The target is a Roadblock/LAMTOR2 domain-containing protein from an unclassified member of Candidatus Bathyarchaeota, and the binder is a nanobody of 115 residues. Nothing here comes from a binding experiment: the structures are models, and every effect described is a prediction. Residues are numbered sequentially along each chain shown, not by an antibody scheme.

Target sequence: MSISEQIADKLRALEARIPDVEAGLVVTPEGLTIASALPPDADEERIAAMCAAAHSTAERICRELGKGEAQMSLVRGEGGYILVTSAGPSAILMIMTRPEAKLGLLFLEMRRLAKEIEELVGRF

Starting nanobody: QVQLQESGGGLVQAGGSLRLSCAVSGITFSKVFMYWYRQAPGKQRELVAIILPDGDALYADSAKGRFTISRDNTKNTVYLQMDNLKPEDTAVYYCNARAKRAAYWGQGTQVTVSS

Backbone model:
């Protein structure tokens, strides 16, 4: 099973375990999709590019203001949350959730999943 | 120290093919993503392709269908096969690797596609 397939399985498992998580995506900093668990009508390439750009901007803000490496970004929209975190130097994890999602649980689960993704990529 | 050395560039007629190589030392090659970028005169450096440690490949739109990235983890080498070349593919091509602490770049190899 490829790295991309294993990551997609982990995204689908998170969605199944936490119903408020609606979608997941892992992208490179350049905006290319490594793996996704998005709705079938989603514009994956556009979402991947926007996710990578948002993370890059967060990293620049953290460096400019002396806050070190960006760890987690959160956007609260009327329809829920978008959370973005690094999963090593070559991958970025994004999840999309309903507005009822419990942020404390999401932060814990995202850190766990990001670490699993980083270890999986580095194993090769 | 990390070293990346590209080779295989040159002059080729439109419609032709070239294979670029990048020899890598100083990192655990089998555990890192490898990248090809290119930069035409007066333009910004742009991504061409990415290859994951297990050989899965990702391509920018400009490369899809014409270019193939591959790697040989026993030789610590990444390749870019470029087919059906066009004058707009003329650029210096760079290989790139990232580790947790830094990004590493080669010196580049010139590809020139004549009409």
């Amino acid at each position: 099973m490829s790295i991309s397939e294993q990551i997609a399985d982990k995204l689908r498992a998170l969605e199944a375990r936490i119903p408020d998580v609606e979608a997941g995506l892992v992208v490179t900093p350049e905006g290319l999709t490594i793996a996704s668990a998005l709705p079938p009508d989603a514009d994956e390439e556009r979402i991947a590019a926007m996710c990578a750009a948002a993370h890059s901007t967060a990293e620049r803000i953290c460096r400019e203001l002396g806050k070190g490496e960006a760890q987690m970004s959160l956007v609260r929209g009327e329809g829920g949350y978008i959370l973005v975190t690094s999963a090593g130097p070559s991958a970025i994890l994004m999840i999309m959730t309903r507005p009822e999602a419990k942020l404390g649980l999401l932060f814990l689960e995202m850190r766990r999943l990001a670490k699993e993704i980083e270890e999986l990529v580095g194993r090769f | 120290q990390v070293q990346l050395q590209e080779s295989g560039g040159g002059l080729v007629q439109a419609g032709g093919s070239l294979r670029l190589s990048c020899a890598v030392s100083g990192i655990t090659f089998s555990k890192v993503f490898m990248y090809w970028y290119r930069q035409a005169p007066g333009k910004q450096r742009e991504l061409v392709a990415i290859i994951l440690p297990d050989g899965d490949a990702l391509y920018a739109d400009s490369a899809k269908g014409r270019f193939t990235i591959s790697r040989d983890n026993t030789k610590n080498t990444v390749y870019l096969q470029m087919d059906n070349l066009k004058p707009e593919d003329t650029a210096v091509y760079y290989c790139n690797a990232r580790a947790k602490r830094a990004a590493y770049w080669g010196q580049g190899t010139q590809v020139t596609v004549s009409s």

In the starting model, all three CDRs and part of the framework meet the target. From CDR1, Lys31 lies against target Gly122, Phe33 against Ile34, Ser90 and Val121, and Tyr35 against Glu30, with a hydrogen bond to Ser90. CDR2 is largely greasy: Ile50 meets target Thr28 and Leu32, Leu52 meets Ile3, Pro53 meets Ile3 and Phe124, and Leu58 meets Leu32 and Thr33. Among these sit two acids, Asp54, which hydrogen-bonds to the backbone of target Ile3, and Asp56, which hydrogen-bonds to Ser4. CDR3 contributes charge, with Arg98 and Lys100 forming salt bridges to target Glu30 and Glu118. The framework adds Tyr37, hydrogen-bonded to Glu30, Leu47 against Glu30 and Leu32, and Lys64, paired with Glu45. This design is the first template.

The first design carries the replacement Arg98 to Gln in CDR3. Arg98 forms the salt bridge with target Glu30. The replacement is predicted to be severely harmful, and the template stands. The model gives no reliable placement for the variant, so its new contacts can't be read. Glutamine is polar but uncharged, so the lost charge pairing is a likely cause.

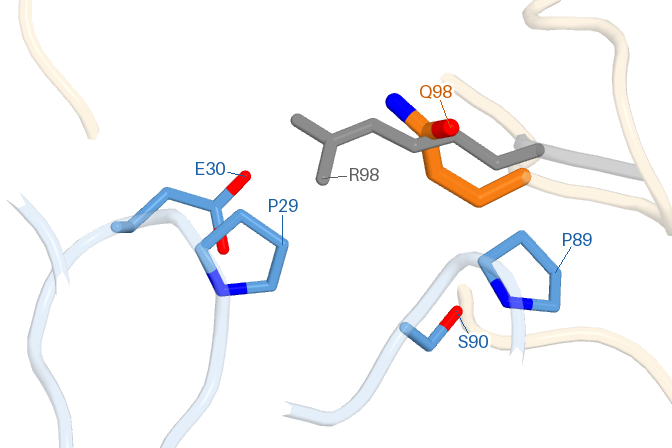
Close-up of Arg98 to Gln laid onto the earlier design's pose, with the old side chain gray, the new one orange and target Pro29, Glu30, Pro89 and Ser90 blue. Dashes in these pictures mark polar contacts in a single prediction; the text counts only contacts that most of the models share.

Next comes Ile50 to Val in CDR2. Ile50 rests on target Thr28 and Leu32. By the score the new design is far inferior, so isoleucine stays. Again the binding pose is too uncertain to list contacts. Valine is slightly smaller and may fill the space less well, though that seems a modest change for so large a predicted loss.

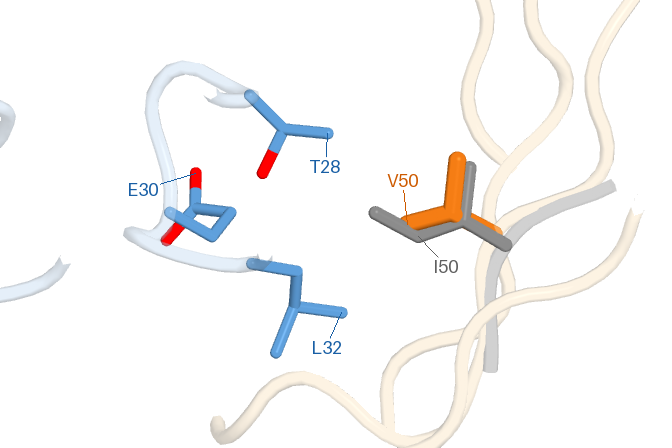
Close-up of Ile50 to Val, with target Thr28, Glu30 and Leu32.

In CDR1, the replacement is Phe33 to Asn. Phe33 lies against target Ile34, Ser90 and Val121. The design is predicted to destabilize the complex greatly, and the template is unchanged. No trustworthy pose emerges. Asparagine is a polar side chain facing a partly greasy patch, which probably suits it poorly.

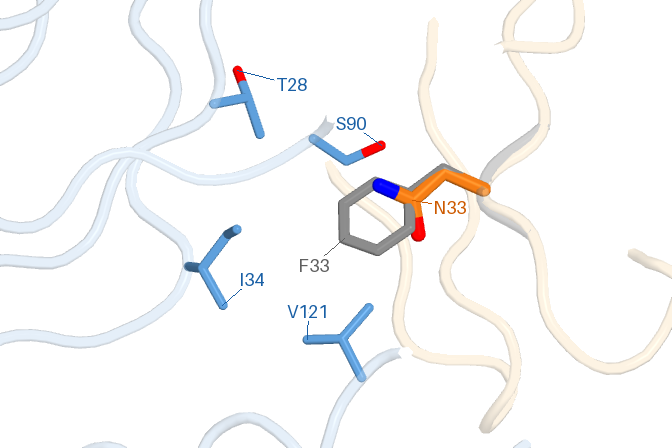
Close-up of Phe33 to Asn laid onto the earlier design's pose, with target Thr28, Ile34, Ser90 and Val121.

The following design changes Leu52 to Phe in CDR2, where the leucine touches target Ile3. This too is predicted to be highly harmful, and Leu52 remains. The variant can't be placed with confidence. Both side chains are hydrophobic, so the likelier problem is the extra bulk of the aromatic ring.

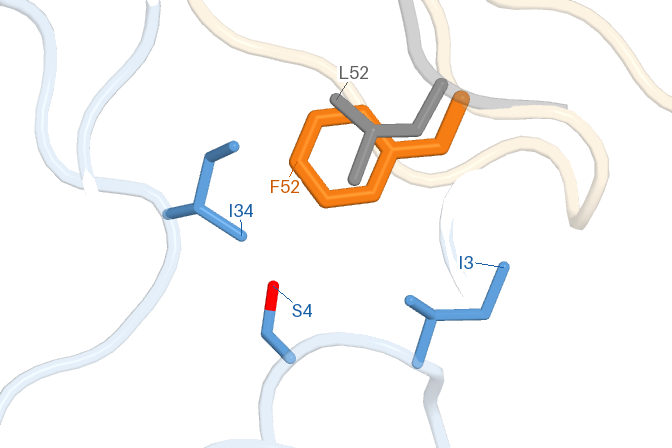
Close-up of Leu52 to Phe, with target Ile3, Ser4 and Ile34.

One position along, Pro53 becomes Asn. The proline sits against target Ile3 and Phe124. The resulting design is much inferior by the score, and the template keeps its proline. The model doesn't settle on a dependable interface. Putting a polar amide where an apolar side chain met two hydrophobic residues may account for part of the loss.

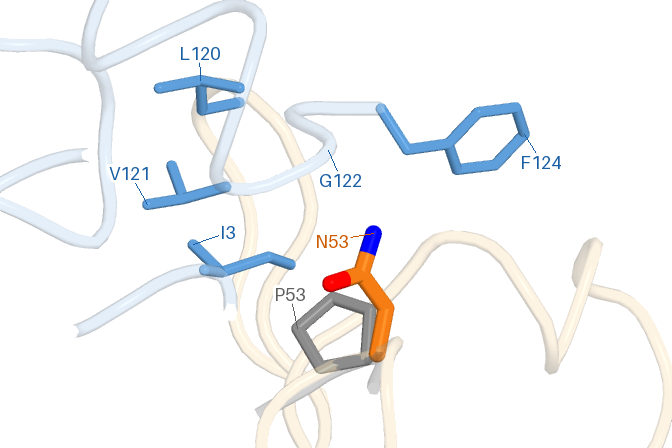
Close-up of Pro53 to Asn, with target Ile3, Leu120, Val121, Gly122 and Phe124.

Leu58 to Ile is tested at the far end of CDR2, where the leucine covers target Leu32 and Thr33. The replacement is predicted to destabilize the complex strongly, so it is not carried forward. The pose is unreliable here as well. The two side chains match in size and polarity and differ only in branching, so the contacts offer no firm explanation.

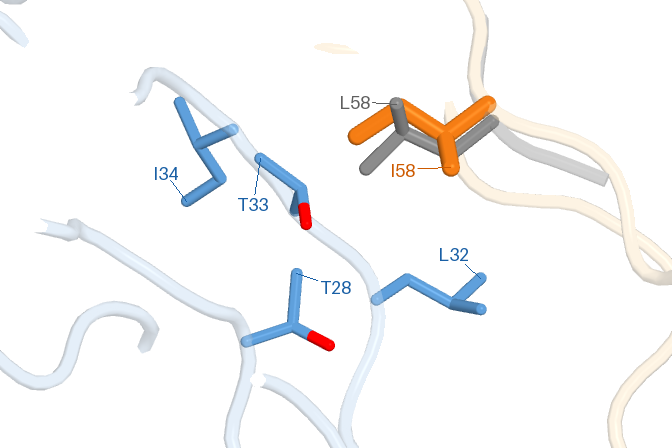
Close-up of Leu58 to Ile, with target Thr28, Leu32, Thr33 and Ile34.

Back in CDR1, Tyr35 is replaced by Met. The tyrosine lies against target Glu30 and hydrogen-bonds to Ser90. The design scores as far inferior, and the tyrosine is retained. No new contacts can be assigned with any assurance. Methionine has no hydroxyl to hydrogen-bond with, so losing the link to Ser90 is a plausible reason.

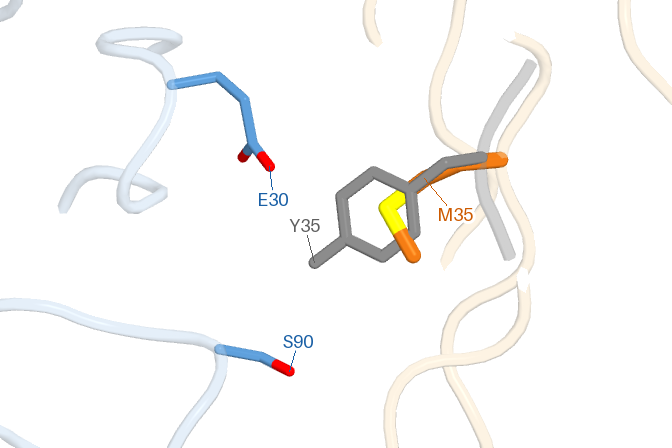
Close-up of Tyr35 to Met, with target Glu30 and Ser90.

Position 33 returns with another side chain, Phe33 to Val. As before, the phenylalanine touches target Ile34, Ser90 and Val121. This replacement is predicted to be greatly helpful, and the design becomes the new template. Val33 keeps Ser90 and Val121 but gives up Ile34, while Pro53 now also meets Val121 and Arg98 rests on Pro89. A smaller side chain that is still hydrophobic may let the neighboring residues settle better.

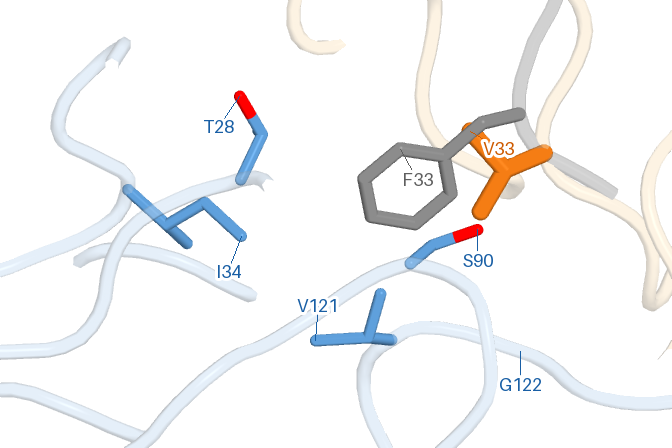
Close-up of Phe33 to Val, with target Thr28, Ile34, Ser90, Val121 and Gly122.

With Val33 in place, the next design converts Asp56 to Tyr in CDR2. In this template the aspartate makes only marginal contact with target Ser2, Ile3 and Ser4. The new design is superior by the score and takes over as the template. Tyr56 now lies against Ser4. The change removes a negative charge and adds an aromatic ring at once, so this result alone can't say which matters.

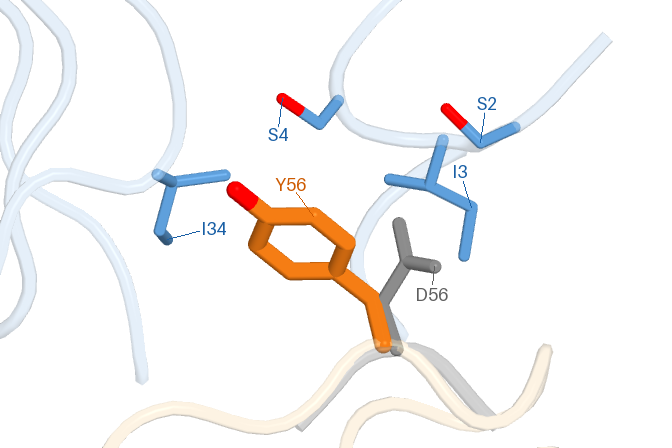
Close-up of Asp56 to Tyr, with target Ser2, Ile3, Ser4 and Ile34.

Leu58 is then changed to Lys. In the current template the leucine covers target Leu32. The replacement is predicted to be extremely harmful and is dropped. The model loses its confident pose, leaving no contacts to compare. A positively charged side chain is probably a poor partner for a leucine.

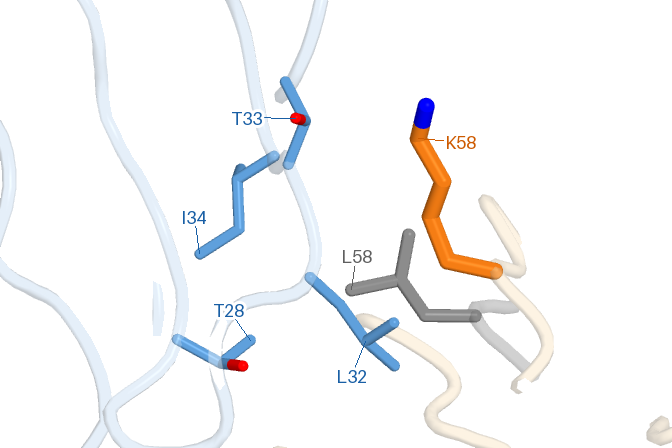
Close-up of Leu58 to Lys, with target Thr28, Leu32, Thr33 and Ile34.

In CDR3, Lys100 is swapped for Arg. The lysine forms a salt bridge with target Glu118. The replacement is predicted to be harmless, with the score essentially level, and the template keeps lysine. Arg100 preserves the salt bridge and also touches Pro89. Both side chains are positively charged, which likely explains why so little changes.

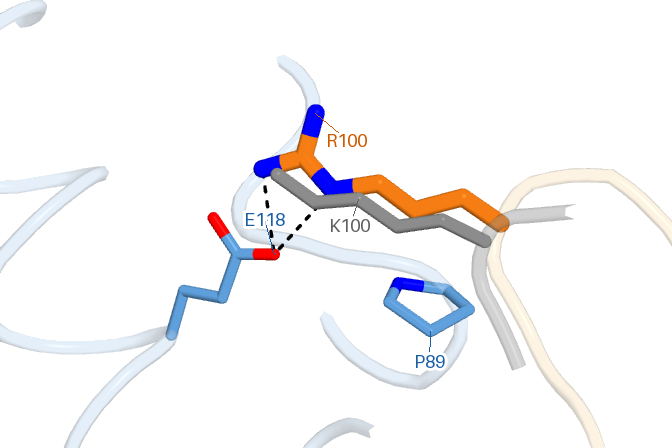
Close-up of Lys100 to Arg, with target Pro89 and Glu118.

The neighboring replacement is Ala99 to Ser, where the alanine touches target Phe124. The design is predicted to stabilize the complex further, and Ser99 joins Val33 and Tyr56 in the template. Ser99 meets the same Phe124, and no other contact shifts. The side chain stays small but gains a hydroxyl; the contacts don't reveal why that should help.

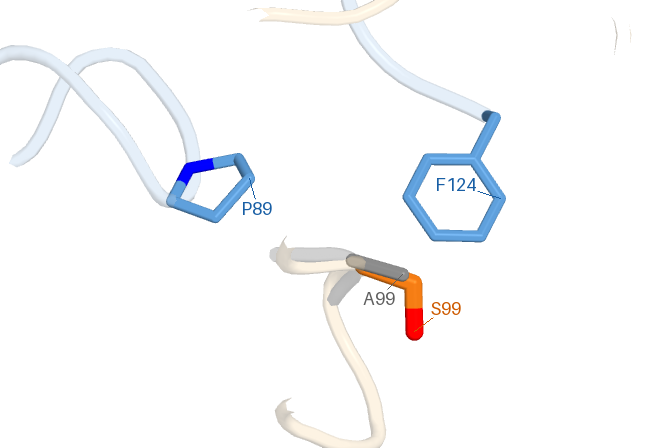
Close-up of Ala99 to Ser, with target Pro89 and Phe124.

A second replacement at position 50 is Ile50 to Met. In the present template the isoleucine touches target Thr28. The new design is inferior by the score, and isoleucine is kept. Met50 still reaches Thr28, and Leu58 even gains contact with Thr33, so the contact list doesn't explain the loss. Methionine's longer, more flexible side chain may simply fit less well.

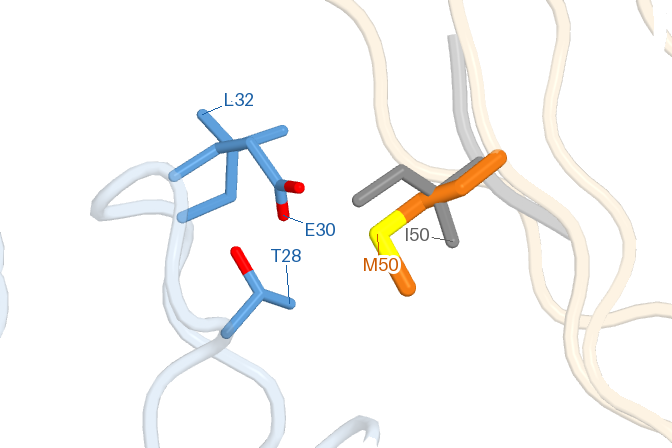
Close-up of Ile50 to Met, with target Thr28, Glu30 and Leu32.

Tyr35 is next replaced by Leu. The tyrosine's contribution in this template is its hydrogen bond to target Ser90. The replacement is predicted to be profoundly harmful, and the template holds. This time the interface can be read: Leu35 only grazes Glu30, and the Ser90 hydrogen bond is gone. Arg98 gains contact with Pro89, but Lys31 loses a backbone-to-backbone hydrogen bond with Arg123, and Ala97 loses Phe124. Like methionine, leucine has no hydroxyl to restore the lost bond.

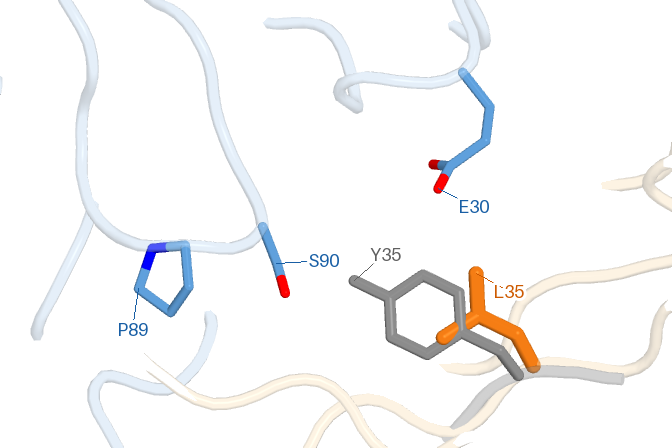
Close-up of Tyr35 to Leu, with target Glu30, Pro89 and Ser90.

The CDR2 replacement Asp54 to Asn follows. Asp54 lies against target Ile3 and hydrogen-bonds to its backbone. The design is far inferior by the score, so the aspartate stays. Asn54 still touches Ile3, but without the hydrogen bond. Around it, Leu52 gains Val121, Tyr56 gains Ile3, and Pro53 exchanges Ile3 and Val121 for Gly122, while Lys64 loses its salt bridge with Glu45. Asparagine is similar in size but uncharged, so the acid's charge appears to matter here.

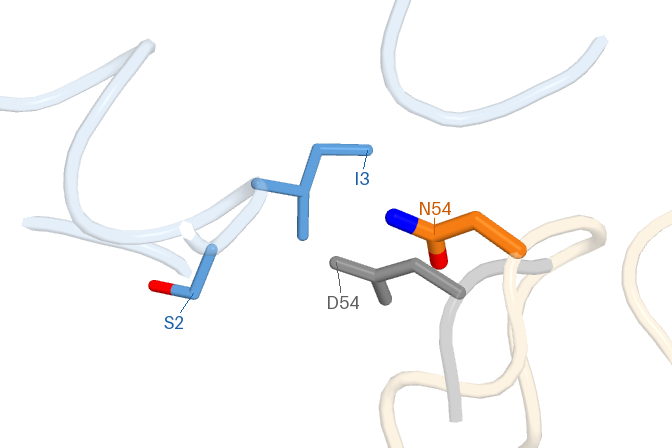
Close-up of Asp54 to Asn, with target Ser2 and Ile3.

At position 56, Tyr56 becomes Ser, removing the ring that lies against target Ser4. The change is predicted to make almost no difference, and the template retains tyrosine. Ser56 makes only slight contact with Ser2. The ring therefore seems to add little, which suggests that the earlier gain at this position owed more to losing aspartate's negative charge.

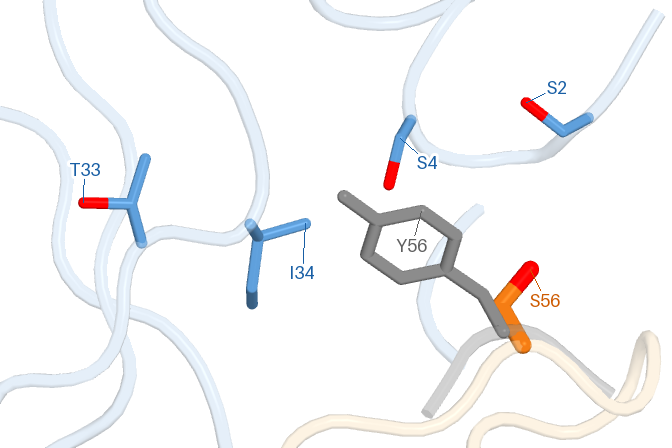
Close-up of Tyr56 to Ser, with target Ser2, Ser4, Thr33 and Ile34.

Val33 to Phe restores the original CDR1 side chain within the improved template. Val33 touches target Ser90 and Val121. The replacement is predicted to be harmful, and valine remains. Phe33 regains Ile34 while keeping the other two, and Lys31 meets Gly122. However, Lys31 loses its backbone-to-backbone hydrogen bond with Arg123, and Ala97 loses Phe124. The larger ring perhaps gains its extra contact at its neighbors' expense.

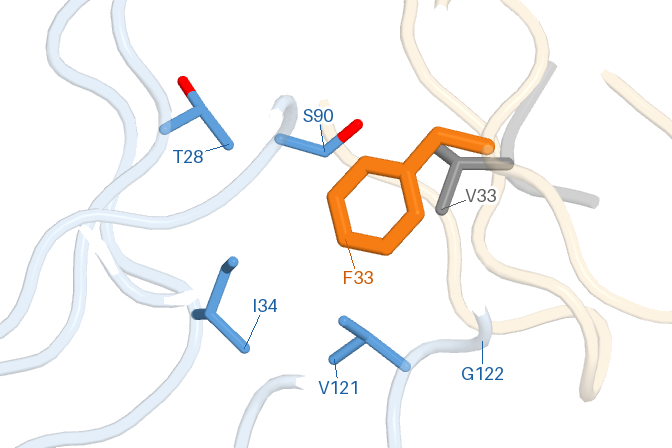
Close-up of Val33 to Phe, with target Thr28, Ile34, Ser90, Val121 and Gly122.

The last design replaces Arg98 with Gly, taking away the side chain that pairs with target Glu30. It is predicted to destabilize the complex severely, and arginine is kept. Gly98 makes a hydrogen bond to Ser90 through its own backbone. Elsewhere, Lys100 pairs with Glu59 and Arg101 with Glu69, while Ser99 loses Phe124. Even with these new salt bridges the score falls sharply, perhaps because the charge facing Glu30 is gone.

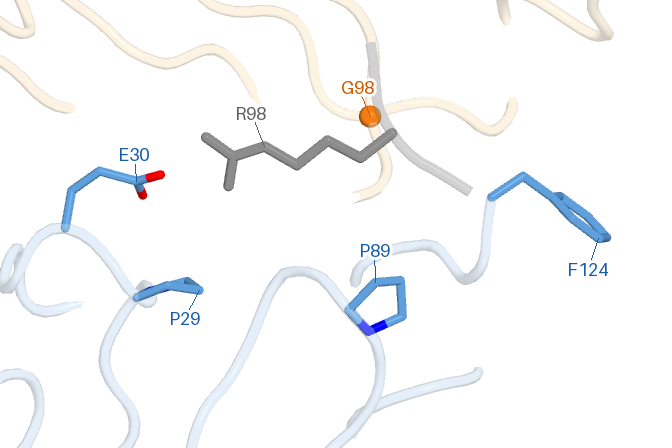
Close-up of Arg98 to Gly, with target Pro29, Glu30, Pro89 and Phe124.

The best design is therefore the template carrying Phe33 to Val, Asp56 to Tyr and Ala99 to Ser. It is far superior to the starting nanobody by the score, and its interface is modelled with confidence.

Final nanobody: QVQLQESGGGLVQAGGSLRLSCAVSGITFSKVVMYWYRQAPGKQRELVAIILPDGYALYADSAKGRFTISRDNTKNTVYLQMDNLKPEDTAVYYCNARSKRAAYWGQGTQVTVSS

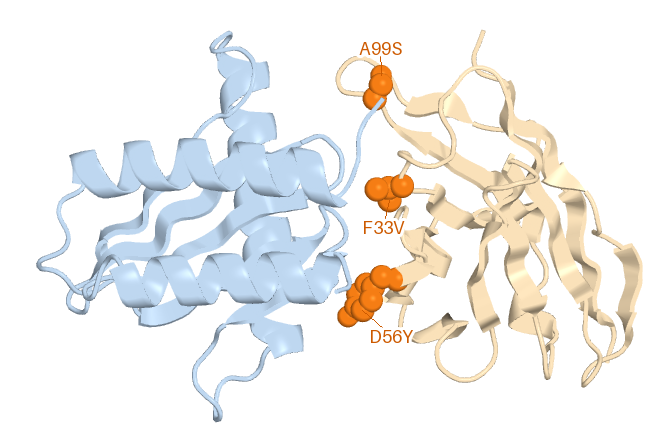
The whole final complex, with the target pale blue, the binder pale orange, and the side chains that differ from the start shown as orange spheres.

Taken together, the predictions favor a binder that combines a close-fitting hydrophobic surface with a few well-placed polar and charged groups. In CDR1, position 33 wants a compact hydrophobic side chain against target Ser90 and Val121: valine beats phenylalanine in both directions of the swap, and asparagine fares badly. Position 35 wants tyrosine, since neither methionine nor leucine can replace its hydrogen bond to Ser90.

In CDR2, isoleucine is the best of the three side chains tried at position 50, and leucine the best at position 58, where even isoleucine is costly. Leu52 and Pro53, near target Ile3, were each challenged only once, by phenylalanine and asparagine, so the case for keeping them is narrower. Position 54 favors aspartate, which reaches the backbone of Ile3. Position 56 does better without that acid, and tyrosine and serine serve about equally well.

In CDR3, the target's acids call for positive charge. Arginine at position 98 answers Glu30, and neither glutamine nor glycine substitutes for it; at position 100, lysine and arginine are interchangeable opposite Glu118. Serine is modestly preferred over alanine at position 99, for reasons the contacts leave open. The changes to avoid are those that remove the positive charge at 98, the hydroxyl at 35 or the acid at 54, and those that put polar or charged groups into the greasy contacts at 33 and 58. Extra contacts are no guarantee of a better prediction, as phenylalanine at 33 and methionine at 50 both show.